# Sequence changes in a minibinder against a DH domain-containing protein

The target was a DH (Dbl homology) domain-containing protein from Euteleostomi, and the sequence used may represent a single domain of it. The site lay mostly on helices, where a nonpolar patch of proline, leucine and methionine side chains was bordered by polar and charged residues.

Target sequence: MEIQPTVGSADFQSEDDQAGEVESEEDPLNWQKLVPRGVLASLTSKEIQRQEVINELFITERAHLRKLRVLDGVFCQRLSRHGILPPDDIKHIFINLEEIIQLHGNQMAAVRKRSETSVIGQIGDDLLAWFSEEEEEKIKKATGTFCSNQPYALELIKTRQKKHQRFNLFMQEAESNRLCRRLQLKDIIPVEMQRMTKYPLLLDNIAQYTEDGEEKEKVKKAGECCKKILNHVNQAVKEAENKQVNTSEYS

Starting design, a 64-residue minibinder: DRDEFRRAFRRFQRAVDRGASDSEIKKRFRALRAAARKTGDDDLILYALLLQRFLKLRMPANDE

Predicted structure:
């Protein structure tokens, strides 16, 4: 990486920390601006950090669900409605997307309910309900299916764009929709995998700032569930990646 | 350490989300991977490996 001379002193840190220019509403520090000053003054530094990470979890979950809905509404549903591709191609590209949206949508219902206060006391039981036991298995199966399909889906999109003028024209129009925020379909499909990698990091951070021992252990347990899910997804993707290489050799 | 990894992860994710250039995204990924390796934490190295696999799909290498 080259040095960036166009910014003033400390420009390396300023350029690397352009998070404020990305969108401040996704910045975890925005939580402090939403809290009355008297309430903030009553909180320890560690509790403020805990609240900031919880806020990051909620804001980024909302942003993730929005991306999934773009994938569905701008691409999947419109391809189907206008008959741009055979139904089988649409199914092979998007596979169980509806199930993925439902899983994240259910979590948003809990997030909205818990956002009635500016300070969240206990979150451990909510995170366990989100990721453990029966939910752990549901997420494993759903995300494993969706993420392991991605090599095949991306190859299918590529080959259909070469062979189908209607699909190519559809893609040019759909990807110009401002809801895509300059991303292409191939850029949006992998977002579920990326989201899955963030959960154990967020939960580890919440646990780090949680002082109550019982609450901390619940958050740690939910974090271990996230790691188990991610290990399953990694294996499924690895196997699908191997199959994708063989398929490309046939094309 | 882990804080360096978390910052690198955020920078990488933001570059991906805004549709930054392939060069910028690869740069952010390399920083993320280096930070993961520096921790010696097998979980963080796994996360970087998984992200590398999805970058390969998003940016099929004509060559790397």

The binder faced the site mainly through helices 1 and 3. All structures and outcomes were computed, not measured, with each mutation's effect inferred from the predicted interface. Every candidate was made from, and compared with, the running best, which began as the starting design.

1. F54M outperformed the starting design in silico and became the running best. On binder helix 3, F54 had rested against target P190. Methionine kept that contact and also reached target Q194, while binder Q13 moved its hydrogen bond from target Q194 to K198. A flexible nonpolar chain probably followed this surface better than a rigid ring.

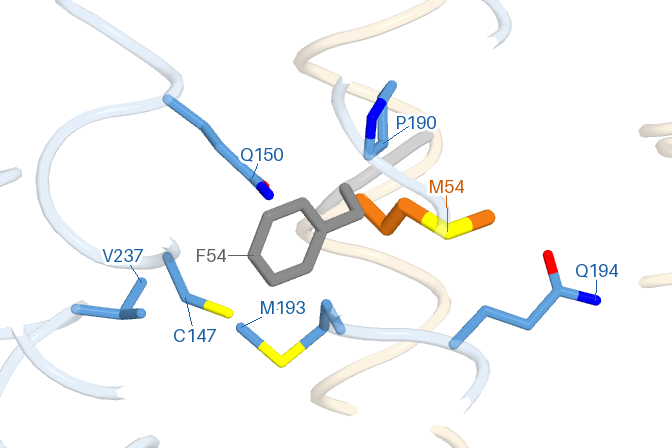
F54M is shown near target P190, M193 and Q194, with the old side chain gray, the new one orange and target residues blue. These views use one predicted model apiece and draw its polar contacts as dashes; the text follows the consensus of the predictions, so the two can differ.

2. L49D was predicted to be tolerated, leaving the running best unchanged. L49, on binder helix 3, had no stable target contact, and aspartate only grazed target N234. Binder L51 and R53 gained contacts with target T197 and V237, respectively, and binder Q13 switched back from target K198 to Q194, all without net benefit.

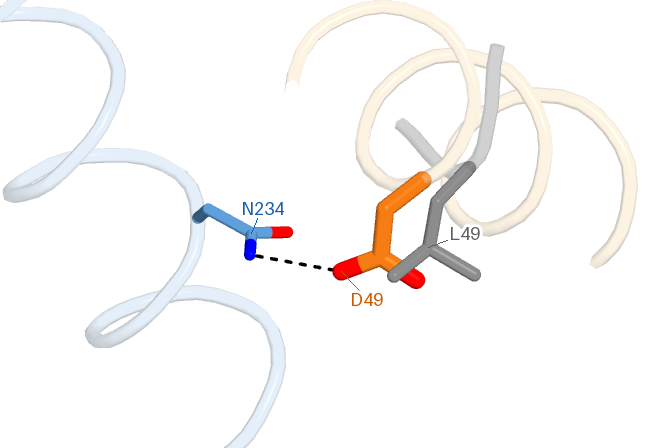
L49D is shown beside target N234.

3. K27R made no appreciable difference in silico and was not adopted. Neither side chain at this helix 2 position engaged the target steadily, and the exchange preserved the positive charge.

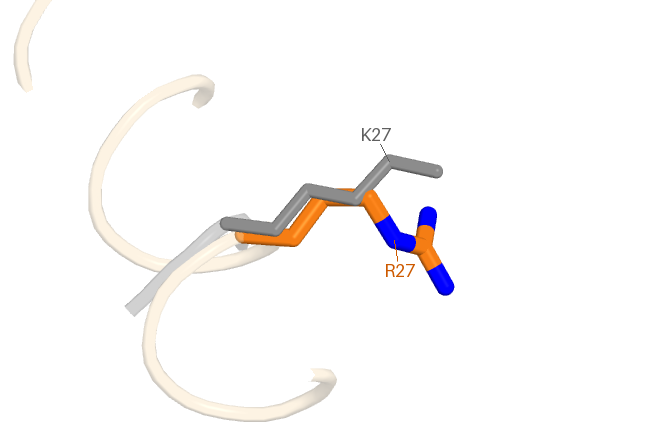
K27R is shown with no target residue close enough to be drawn.

4. L57I underperformed the running best in silico and was dropped. L57, late in binder helix 3, had lain against target P151 and L154. Isoleucine retained both and added target Q150, while binder L51 and M54 gained contacts with target T197 and M193, respectively. The contacts did not explain the decline.

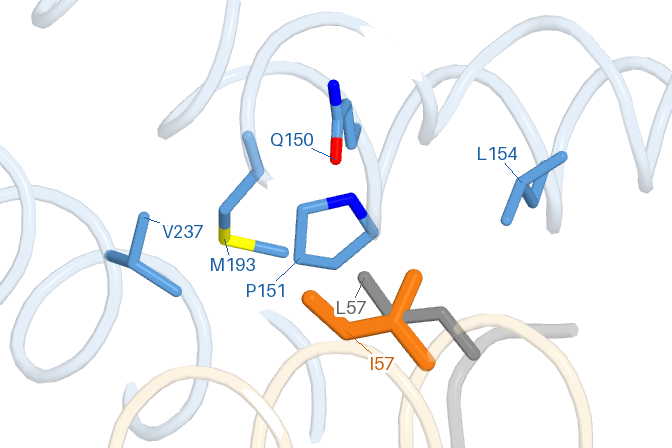
L57I is shown with target Q150, P151 and L154.

5. R2E/R53N was predicted to be damaging and was rejected. On binder helix 1, R2 had formed a salt bridge with target D204. On helix 3, R53 had hydrogen-bonded to target N234, leaned against K238 and paired with E241. Neither replacement held a steady contact. Asparagine lacks the reach and charge of arginine, which plausibly mattered, but the two effects were not separated.

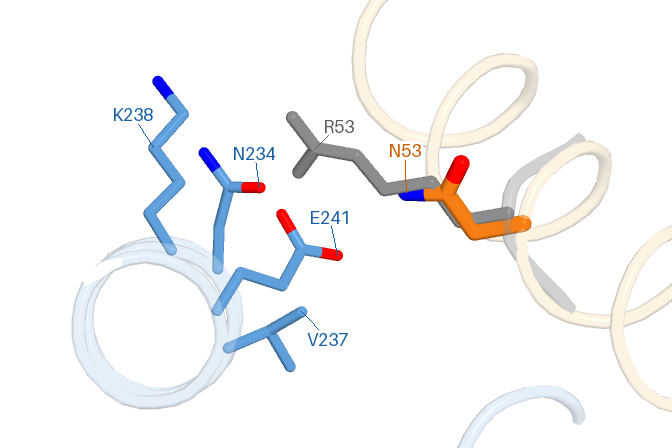
R53N is shown with target N234, V237, K238 and E241.

6. R14H performed about as well as the running best in silico and was not kept. This position on binder helix 1 had no persistent target contact before or after the mutation, which probably made its charge dispensable.

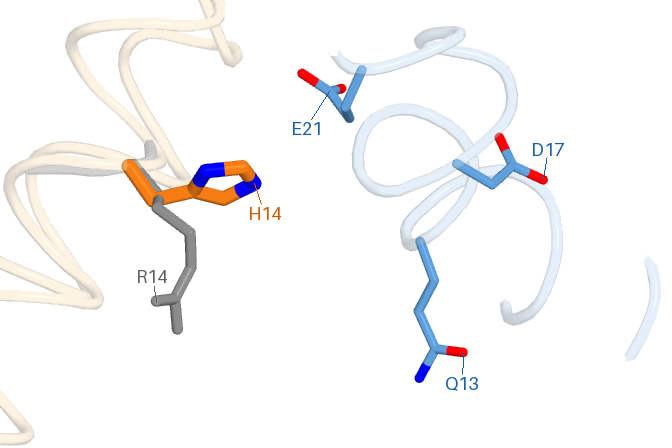
R14H is shown near the target's own Q13, D17 and E21.

7. L50F was predicted to be tolerated, and the running best stood. From binder helix 3, L50 had touched target M193, T197 and N234. The ring gave up T197 but reached target L230 and V233. Binder L51 picked up target T197, binder M54 and V57's predecessor L57 met target M193, and binder D17 no longer sat near the like-charged target E26. The patch apparently had room for a ring without favoring it.

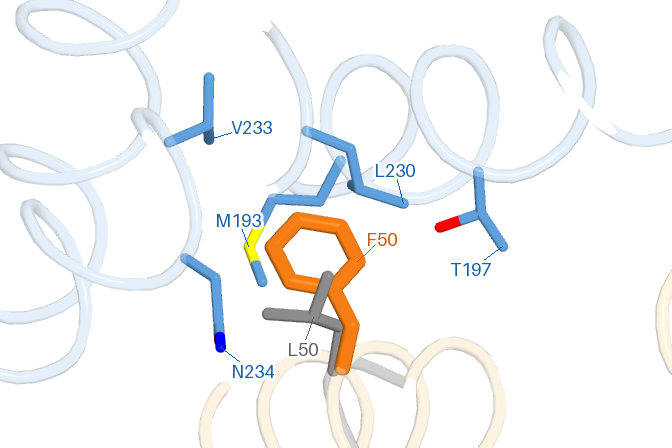
L50F is shown among target M193, T197, L230, V233 and N234.

8. F5W/D43E/R58H underperformed by a wide margin in silico and was discarded. Binder F5, on helix 1, had contacted target L201, while D43 and R58, at opposite ends of helix 3, had formed salt bridges with target K227 and D187, respectively. The candidate could not be placed reliably on the target, so its contacts were unknown. Added bulk, a longer acid or the lost positive charge could each have contributed.

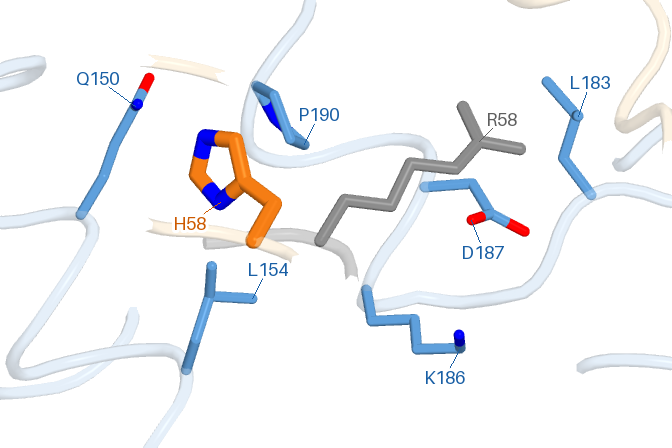
R58H is shown with target L183, K186, D187 and P190.

9. F9I was predicted to be severely damaging, so phenylalanine was retained. F9, on binder helix 1, had spanned target K198 and L201, whereas isoleucine reached only L201. The hydrogen bond from binder Q13 to target K198 also disappeared, as did the proximity of binder D17 to target E26. The broad ring was probably needed to cover the aliphatic part of the lysine together with the leucine.

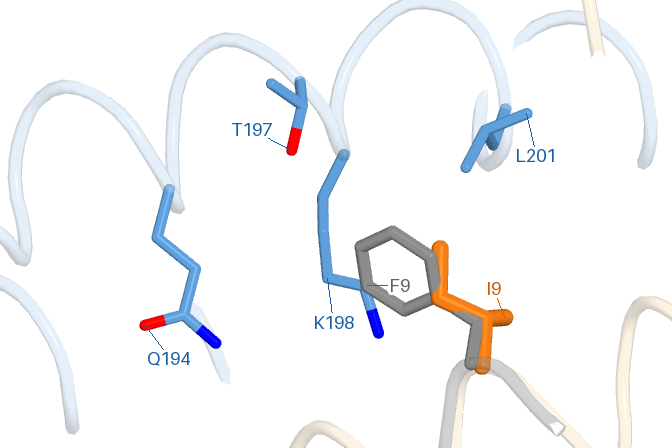
F9I is shown with target Q194, T197, K198 and L201.

10. L50M outperformed the running best in silico and replaced it. Methionine preserved leucine's contacts with target M193, T197 and N234 and extended to L230 and V233. Unlike phenylalanine, it gained this reach without surrendering T197, suggesting that a long, flexible chain suited the patch. The gain came although binder D17 now lay near the like-charged target E25.

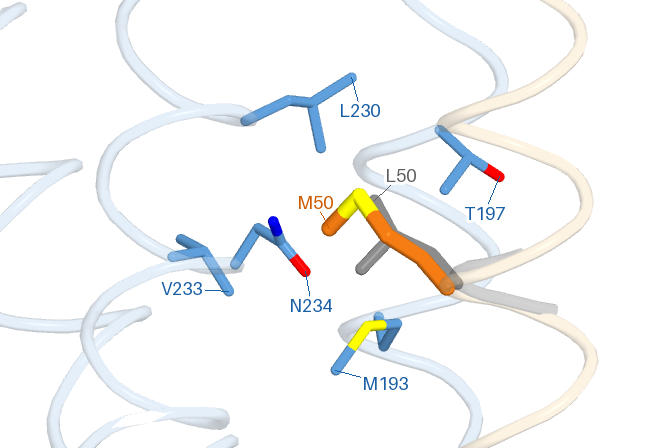
L50M is shown among target M193, T197, L230, V233 and N234.

11. Q13N/K27R/L49D was predicted to be advantageous, and all three mutations were carried forward. On binder helix 1, Q13 had hydrogen-bonded to target K198; the shorter N13 bonded to target Q194 while resting against K198. Binder D17 gained a hydrogen bond to target Q194 and a salt bridge with K198, and was no longer near target E25. Binder Y47 lost contact with target T197. Binder positions 27 and 49 made no steady contacts, and their mutations had been neutral singly, so Q13N was the likeliest contributor, although it was not tested alone.

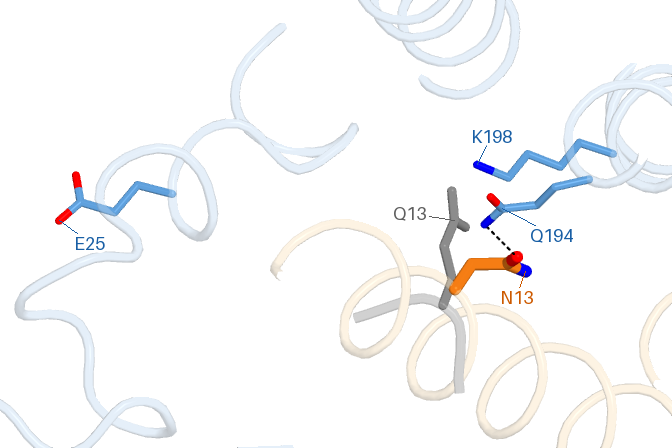
Q13N is shown with target E25, Q194 and K198.

12. R53Q/M54E/E64D greatly underperformed in silico and was rejected. Binder R53 had paired with target E241, M54 had lain against target P190 and Q194, and the terminal E64 had lacked a steady partner. No dependable arrangement of the new complex emerged. Removing a salt bridge and placing a charge against proline were both plausible causes, but neither was isolated.

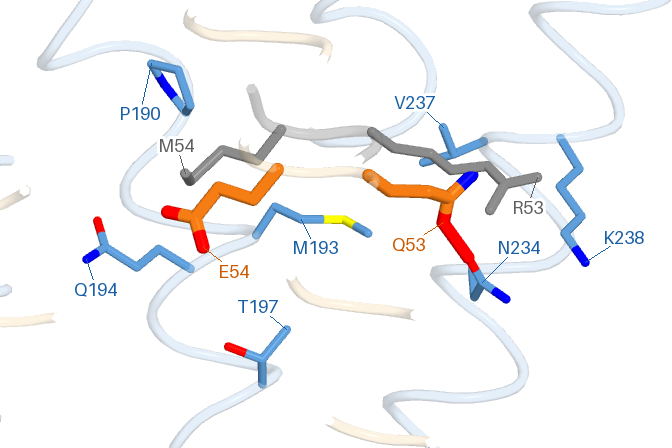
R53Q and M54E are shown with target P190, M193, Q194, N234 and K238.

13. R58L was predicted to be damaging, and arginine stayed. At the end of binder helix 3, R58 had made a salt bridge with target D187 and a backbone hydrogen bond with target K186. Leucine touched target D187 and P190 but made neither polar interaction. Binder F9 gained target T197, and binder L51 lost target Q194. Nonpolar contact apparently could not replace charge pairing here.

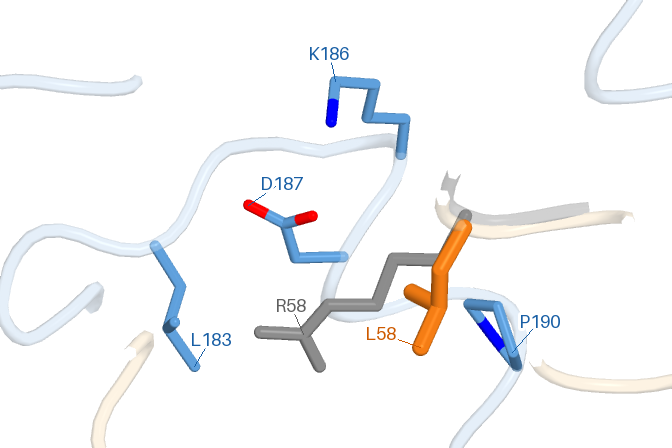
R58L is shown with target L183, K186, D187 and P190.

14. R2E/L57V outperformed the running best in silico, and both mutations were kept. Binder V57 maintained leucine's contacts with target Q150, P151 and L154 and added P190. Binder F9 gained target T197, and binder L46 gained target L230 and N231. At binder position 2, a salt bridge with target D204 gave way to a close approach of like charges. The smaller valine may have let helix 3 settle more closely, but neither mutation could be credited alone. The result also pointed to R53N as the likelier liability in candidate 5.

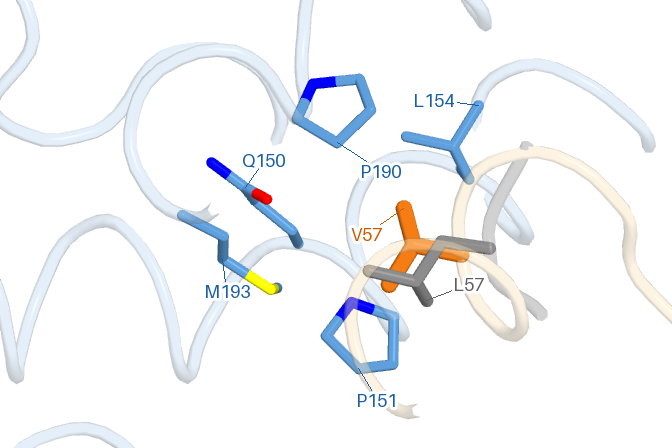
L57V is shown with target Q150, P151, L154 and P190.

15. N13Y/D17L was predicted to be strongly damaging and was discarded. Binder Y13 lay against target Q194 and K198 without asparagine's hydrogen bond. Binder L17 merely touched target K67, forfeiting aspartate's salt bridges with target K67 and K198 and its hydrogen bond to Q194. Binder L46 also lost target L230, and binder R58 lost its hydrogen bond to the target D187 backbone. Dismantling the polar network probably outweighed both a new contact between binder V16 and target Q194 and the removal of a like charge near target E26.

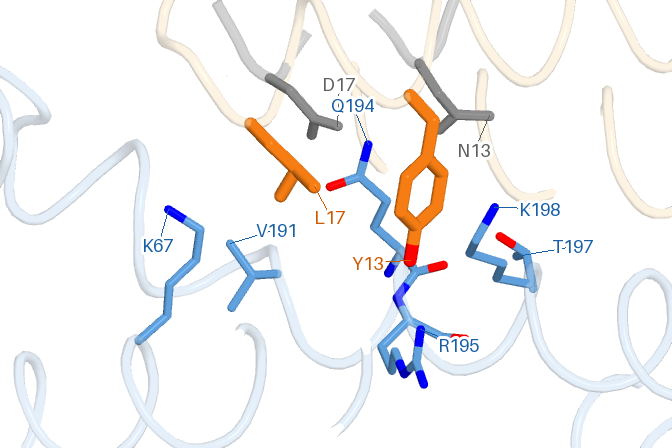
N13Y and D17L are shown with target K67, Q194 and K198.

Candidate 14 was the best design overall. It carried R2E/Q13N/K27R/L49D/L50M/F54M/L57V, far outperformed the starting design in silico and had a confidently predicted interface.

Final sequence: DEDEFRRAFRRFNRAVDRGASDSEIKRRFRALRAAARKTGDDDLILYADMLQRMLKVRMPANDE

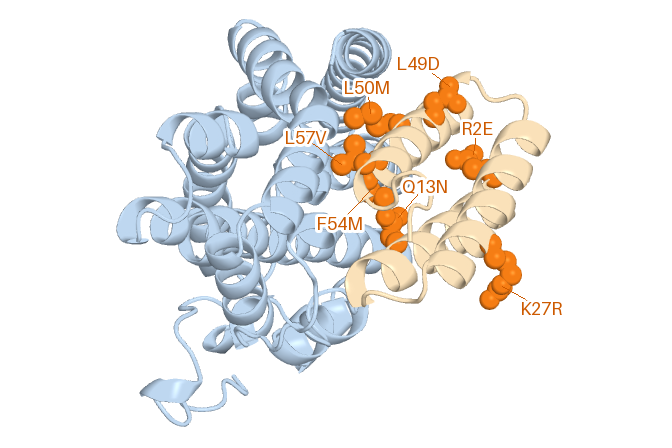
The final complex is shown with the target pale blue, the binder pale orange and the side chains that differ from the start as orange spheres.

Against this target, the predictions favored a nonpolar center with matched polar edges. On binder helix 3, flexible methionines were preferred to phenylalanine at position 50, facing target M193, T197, L230 and V233, and at position 54, facing target P190 and Q194. Valine at binder position 57 fitted beside target P151 and L154, though it was tested only with R2E. On binder helix 1, the predictions favored an aromatic F9 over target K198 and L201, along with a short amide at position 13 and an acid at position 17 to engage target Q194, K198 and K67.

At the edges, they favored arginines at binder positions 53 and 58, opposite target E241 and D187. Binder F5, R6, D43, L46 and Y47 also lined the interface but were not varied individually, whereas positions 14, 27 and 49 accepted the changes tried and the salt bridge at position 2 appeared dispensable. The predictions argued against isoleucine at binder positions 9 and 57 and leucine at 58. On the weaker evidence of combined mutations, they also disfavored a neutral amide at 53, an acid at 54, bulky replacements for the polar pair at 13 and 17, and the combination F5W/D43E/R58H.